The target is the Nitrosopumilus output domain-containing protein from Thermococcus.

Target sequence: MKAELNRALIVATAKELLSQFGPHFLPTLEAYLRAKYNATLEIAGEDPAKFYRAVEELFGEFGASMFFYNLLMELHLKPDKRDKETVIALLKKFAGVEDGE

Starting antibody Fv, with heavy chain (HC) and light chain (LC) each numbered sequentially: VH: QITLKESGPTLVKPTQTLTLTCTVSGFSLLVYMVHWIRQPPGKALEWLGVIGALGSPDYNAAFMSRLTITKDNSKNQVVLTMNNMDPVDTATYYCAREDFIIFTIDYWGQGTLVTVSS VL: DIQMTQSPSSLSASVGDRVTITCKASQDIYDLLAWYQQKPGKAPKLLIYDASNRFTGVPDRFSGSGYGTDFTFTISSLQPEDIATYFCQQDTFTEYTFGQGTKLEIK

Predicted complex (target, then binder):
Amino acid sequence: MKAELNRALIVATAKELLSQFGPHFLPTLEAYLRAKYNATLEIAGEDPAKFYRAVEELFGEFGASMFFYNLLMELHLKPDKRDKETVIALLKKFAGVEDGE
Amino acid sequence: QITLKESGPTLVKPTQTLTLTCTVSGFSLLVYMVHWIRQPPGKALEWLGVIGALGSPDYNAAFMSRLTITKDNSKNQVVLTMNNMDPVDTATYYCAREDFIIFTIDYWGQGTLVTVSS
Amino acid sequence: DIQMTQSPSSLSASVGDRVTITCKASQDIYDLLAWYQQKPGKAPKLLIYDASNRFTGVPDRFSGSGYGTDFTFTISSLQPEDIATYFCQQDTFTEYTFGQGTKLEIK
């Protein structure tokens, strides 16, 4: 379905960005997700709020802003406010997980 | 310490292709986006397009049929190519950086004059 | 397509005067508006972002306000070095559009 495609696109784009930033960013985030959240990078599409938290915990507020701003731009997702809640909401809407019940 | 510098100045004949190179210093193209903006003599600034961290461009719809923006991260260069130039395209062309904290263009190059004349 | 209408188009004022420039958006842009100063022959410089936040190194006499469609830029006490053209710019990502500018002169 379209939601599954969109979730895959979030994950693929995140991998590309992390690999471009440097050779260690993607493996470091993957290891952190396994250790702290018992998760894989698939969480970027499945639970964007938790993904945001993990990236911020690992790379700090500046690093998270840099990463998520670029992620949104590559996905052509246009925030109308410059805050975490708006970024998370856009990713949830795109991934189709907004009201997962 | 943050600088952007456009190549030129450039004289181009009608129908020819313009190529401008923006060389950046003091920041990384791996994470910062770079815009191209022009200003015709005595007129308002016009946004042309932007190139993202992964090299994905976004263009002003009015120009997208004849614009290409690319970059080379290792050379710190962003390249504008504009096909089929016309005298109305005579302007000062700027490259500019967008900051990802404030989501605003914060630093501009000095600009380069492009004259389109037969 | 979001249009930015700036007024006045030109303005003449004395040193020490309060100067006010307005910018109107054709649709709601929230607070996603920047103000730039451009001196003759020079590139624009960012003064204000998000309608009211001064950029690093910008003197306190420059300020901005507004939300939605109506925005105001103010110089509290005009200085000789403030001779320039001032532009507003919206950046809601749908397009990056600029006002026509306000040319400020000292009389």

All structures and outcomes here are computed by a structural model, so they are plausible predictions that no measurement has confirmed.

## Design 1: LC F93I

Predicted binding is about the same with LC F93I as in the starting design, which remains the current lead. The mutation trades an aromatic ring in CDR-L3 for a branched hydrophobic side chain. Neither antibody can be placed reliably on the target, so there are no contacts to compare.

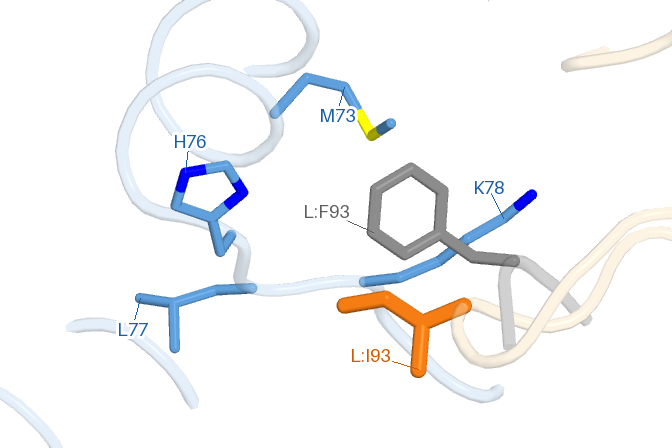
LC F93I is shown with target Met73, His76, Leu77 and Lys78, with the old side chain in gray, the new one in orange and the target in blue. Each close-up shows one of several predicted models, with close polar atoms joined by dashes; some don't hold up in repeat predictions, and the text doesn't count them.

## Design 2: HC L54N

HC L54N is predicted to impair binding. A polar amide replaces a hydrophobic side chain in CDR-H2, possibly removing useful nonpolar surface, but the pose is uncertain both before and after.

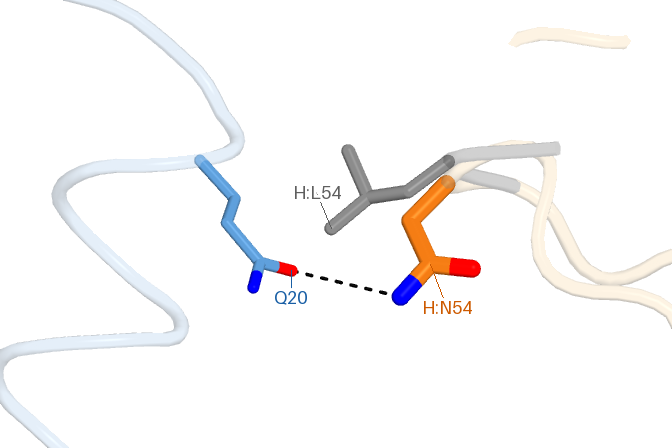
HC L54N appears beside target Gln20, with the old binder laid onto the new pose.

## Design 3: HC V31Y + L54F + F103Y

With HC V31Y + L54F + F103Y, predicted binding is weaker. CDR-H1 and CDR-H2 each gain an aromatic ring, and a CDR-H3 ring gains a hydroxyl. There is still no dependable pose, and the loss cannot be assigned to any one mutation.

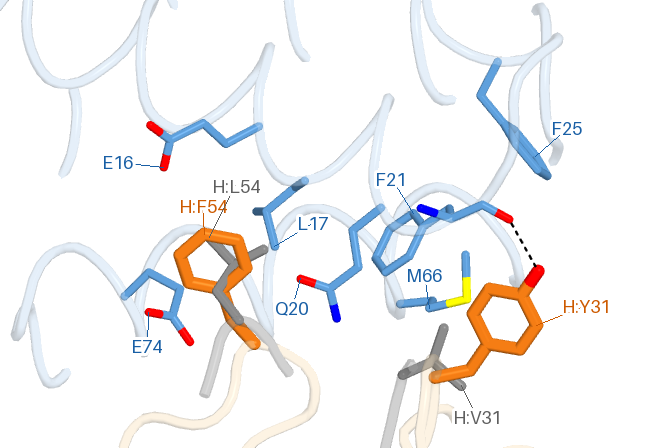
HC V31Y + L54F is shown among target residues including Leu17, Gln20, Phe21, Met66 and Glu74.

## Design 4: HC G55Y

HC G55Y weakens predicted binding. Glycine allows backbone shapes that other residues adopt poorly, so tyrosine may strain CDR-H2, although no reliable contacts are available to support that idea.

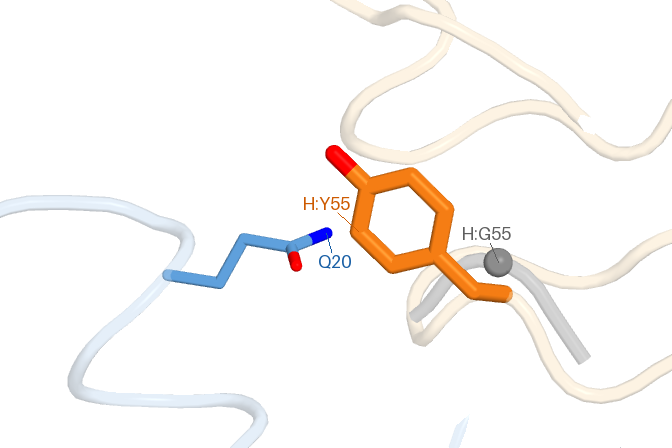
HC G55Y is shown with target Gln20.

## Design 5: HC F103Q

HC F103Q makes predicted binding far stronger, and this design becomes the current lead. The antibody now has a well-defined pose. In CDR-H3, HC Gln103 rests against target Tyr69 and Arg82, and hydrogen bonds to that arginine through both its side chain and its backbone.

Glutamine is long enough to pack against its neighbors, and its amide can accept a hydrogen bond from arginine. That pairing, which phenylalanine cannot offer, probably helps settle the loop on the target.

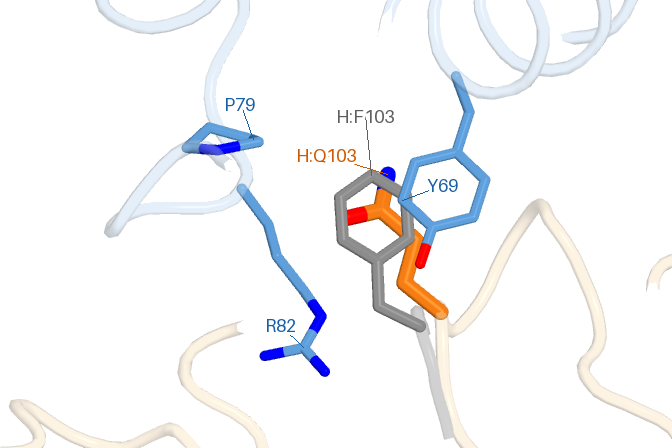
HC F103Q is shown with target Tyr69, Pro79 and Arg82.

## Design 6: HC G52N

Adding HC G52N improves the modelled interface greatly, and the mutation is carried forward. In CDR-H2, HC Gly52 only grazes target Glu74, whereas asparagine hydrogen bonds to it. HC Ser56 gains a hydrogen bond to the same glutamate.

Some contacts drop away: HC Met33 against target Tyr69, HC Leu54 against target Gln20, and the backbone hydrogen bond from HC Ala53 to target Glu74. Engaging that glutamate with side chains appears to outweigh these losses.

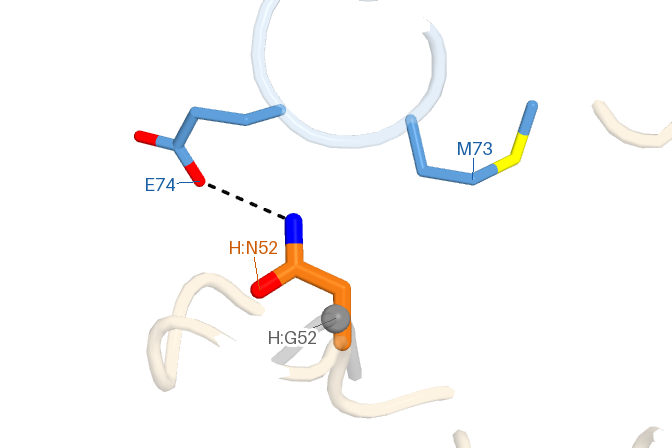
HC G52N is shown with target Met73 and Glu74.

## Design 7: LC L32Q

LC L32Q leaves predicted binding essentially unchanged, so the current lead keeps its leucine. In CDR-L1, LC Leu32 lies against target Asp80, while glutamine hydrogen bonds to that residue's backbone. The two contacts seem to be of similar value.

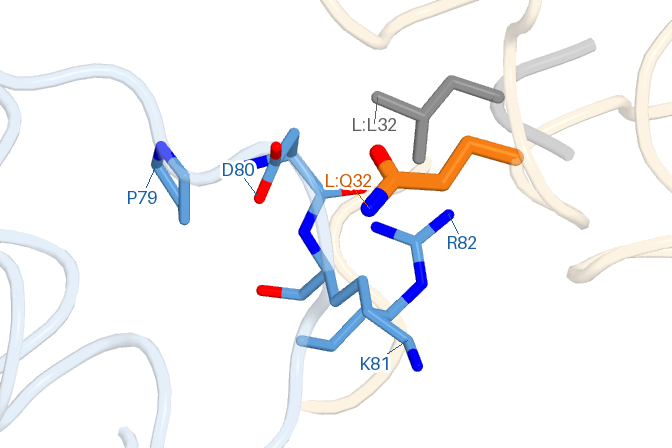
LC L32Q is shown with target Pro79, Asp80, Lys81 and Arg82.

## Design 8: HC D99W

The modelled interface deteriorates sharply with HC D99W. HC Asp99 makes only glancing contact with target Tyr69, yet with tryptophan the antibody loses its defined pose. So slight a contact does not explain the result. The large ring may not fit, or the aspartate may help shape CDR-H3.

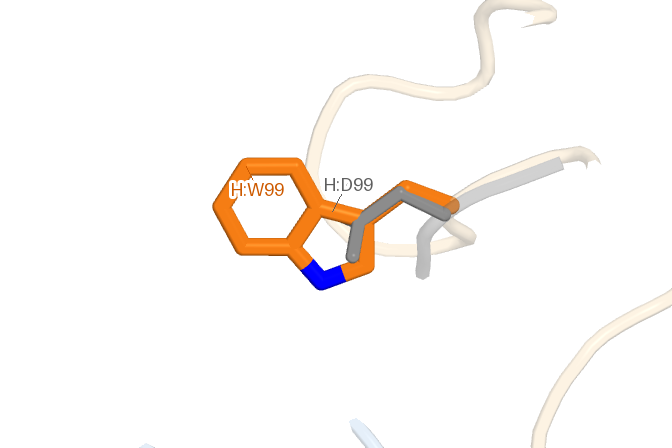
HC D99W is shown laid onto the earlier design's pose, with no target residue close enough to draw.

## Design 9: LC D50Q

Predicted binding is far weaker with LC D50Q. In CDR-L2, LC Asp50 sits against target Arg82 and forms a salt bridge with it, while neutral glutamine finds no consistent target contact. The lost charge pair is the likeliest cause.

Elsewhere, HC Asn52 loses its hydrogen bond to target Glu74, and LC Leu32 its packing against target Asp80. New contacts from HC Met33 to target Tyr69 and from HC Asn52 to target Met73 do not make up the difference.

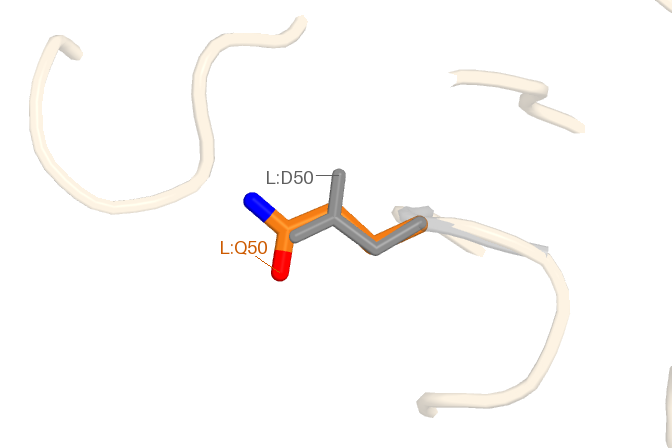
LC D50Q is shown with the old binder laid onto the new pose and no target residue near enough to draw.

## Design 10: HC I102L

HC I102L is predicted to impair binding. Either residue at this CDR-H3 position makes a backbone hydrogen bond to target Arg82. The differences arise at target Lys78, which gains a salt bridge with HC Glu98 and loses its packing with LC Phe93. That exchange does not clearly explain the decline, though isoleucine's branching near the backbone may help hold the loop's shape.

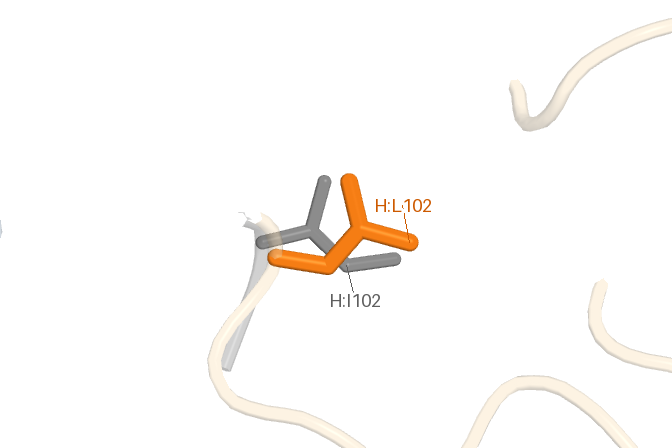
HC I102L is shown with no target residue within drawing range.

## Design 11: HC N52Y + A53S + LC F93S

Together, HC N52Y + A53S + LC F93S leave predicted binding about level, and none is kept. HC Tyr52 replaces the asparagine's hydrogen bond to target Glu74 with packing against target Met73 and Glu74. HC Ser53 keeps a backbone hydrogen bond to target Gln20, adds one to target Glu74, and hydrogen bonds to target Asn70, where alanine simply packs.

HC Met33 and Leu54 regain their contacts with target Tyr69 and Gln20, respectively, and the leucine's backbone bonds to target Glu74. However, LC Ser93 only brushes target Lys78, whereas phenylalanine lies against both that lysine and target Met73. Heavy-chain gains may be offsetting a light-chain loss.

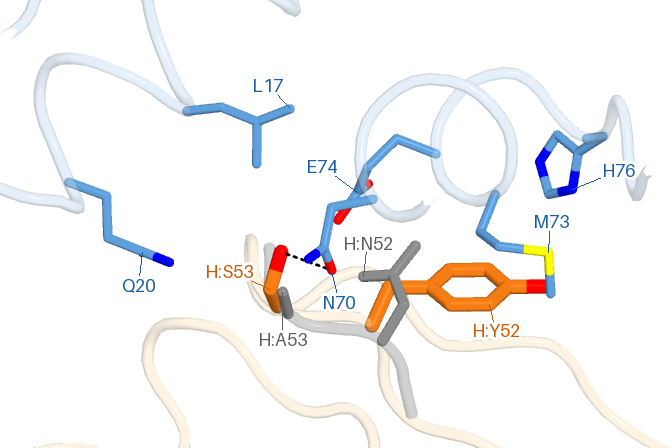
HC N52Y + A53S is shown among target residues including Gln20, Asn70, Met73 and Glu74.

## Design 12: HC E98M

HC E98M makes predicted binding much weaker. In CDR-H3, HC Glu98 both leans on target Tyr69 and hydrogen bonds to it, and with methionine no reliable pose remains. Methionine has similar reach but is a poor partner for a tyrosine hydroxyl, which suggests that the carboxylate matters.

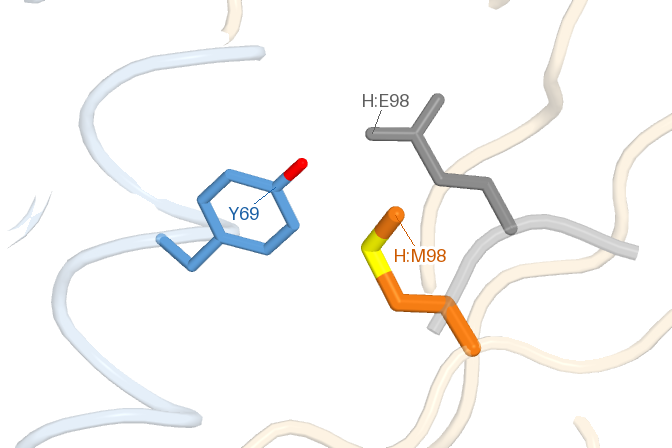
HC E98M is shown with target Tyr69.

## Design 13: HC L30K

With HC L30K, predicted binding is stronger, and the mutation joins the current lead. Both leucine and lysine at this CDR-H1 position touch target Gln20 and make a backbone hydrogen bond to it, so the contacts do not explain the gain. Lysine's long carbon chain may preserve the packing while its charged tip is better suited to water.

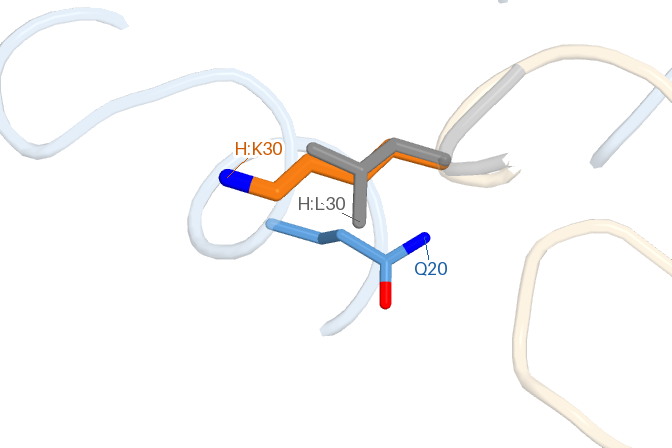
HC L30K is shown with target Gln20.

## Design 14: HC N52Y + LC Y30N + T92Y

The modelled interface improves with HC N52Y + LC Y30N + T92Y, and all three are carried forward. HC Tyr52 again exchanges a hydrogen bond for packing against target Met73 and Glu74. The backbones of HC Ala53 and Leu54 now bond to that glutamate, and HC Met33 meets target Tyr69, while HC Ala53 loses its packing with target Asn70.

In CDR-L1, LC Asn30 hydrogen bonds to the backbone of target Asp80, replacing the tyrosine's packing against that residue. In CDR-L3, LC Tyr92 lightly touches target Lys78 and Asp80, where threonine has no steady contact. No single mutation can take the credit, especially as HC N52Y also appears in the neutral Design 11.

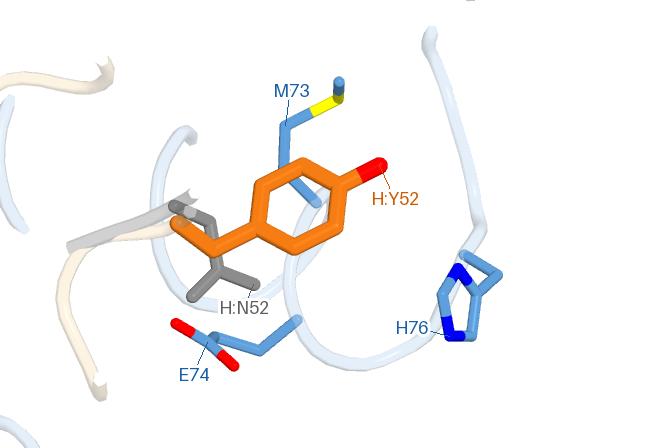
HC N52Y is shown with target Met73, Glu74 and His76.

## Design 15: HC V31I

HC V31I has little effect on predicted binding, and valine stays. Both CDR-H1 residues nestle against target Phe21 and Met66 and make a backbone hydrogen bond to target Asn70. This hydrophobic patch seems to tolerate the extra carbon without benefiting from it.

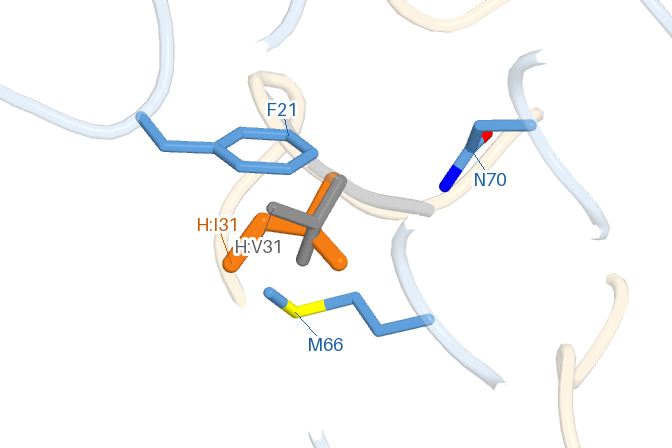
HC V31I is shown with target Phe21, Met66 and Asn70.

## The final design

Design 14 is the best overall, differing from the start by HC L30K + G52Y + F103Q and LC Y30N + T92Y. Its predicted binding is far stronger than the starting design's, and its interface is modelled with confidence.

Final sequence: VH: QITLKESGPTLVKPTQTLTLTCTVSGFSLKVYMVHWIRQPPGKALEWLGVIYALGSPDYNAAFMSRLTITKDNSKNQVVLTMNNMDPVDTATYYCAREDFIIQTIDYWGQGTLVTVSS VL: DIQMTQSPSSLSASVGDRVTITCKASQDINDLLAWYQQKPGKAPKLLIYDASNRFTGVPDRFSGSGYGTDFTFTISSLQPEDIATYFCQQDYFTEYTFGQGTKLEIK

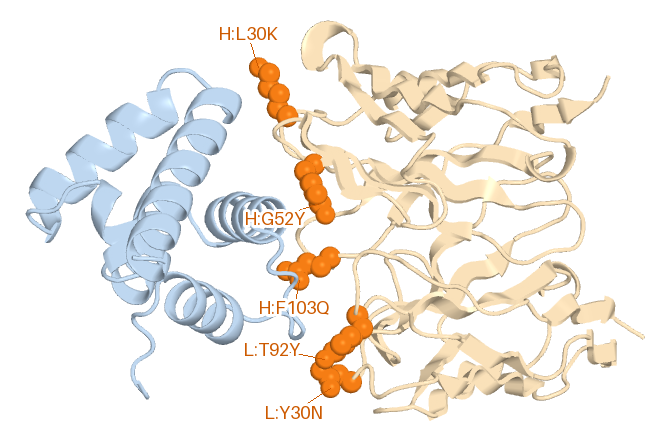
The whole final complex is shown with the target in pale blue, the binder in pale orange and the side chains that differ from the start as orange spheres.

## What this target wants from a binder

The predictions favor polar and acidic partners around target Arg82 and Tyr69: an amide at HC Gln103, and carboxylates at LC Asp50 and HC Glu98. LC Asp91, never varied here, adds salt bridges to target Lys78 and Arg82.

At target Met73 and Glu74, they favor a side chain at HC position 52 that reaches the surface, either asparagine for hydrogen bonding or tyrosine for packing, supported by other CDR-H2 hydrogen bonds. Beside target Gln20, lysine is preferred to leucine at HC position 30.

Hydrophobic side chains cover much of the remaining helical surface in the model. HC Val31 meets target Phe21 and Met66, HC Leu54 meets target Leu17, HC Met33 meets target Tyr69 and Met73, and HC Phe100 and Ile101 meet target Phe62.

The predictions argue against removing the charge at LC Asp50 or HC Glu98, placing large rings at HC Gly55 or Asp99, and replacing HC Leu54 with asparagine. Even leucine in place of HC Ile102 is disfavored, so conservative changes in CDR-H3 also call for care.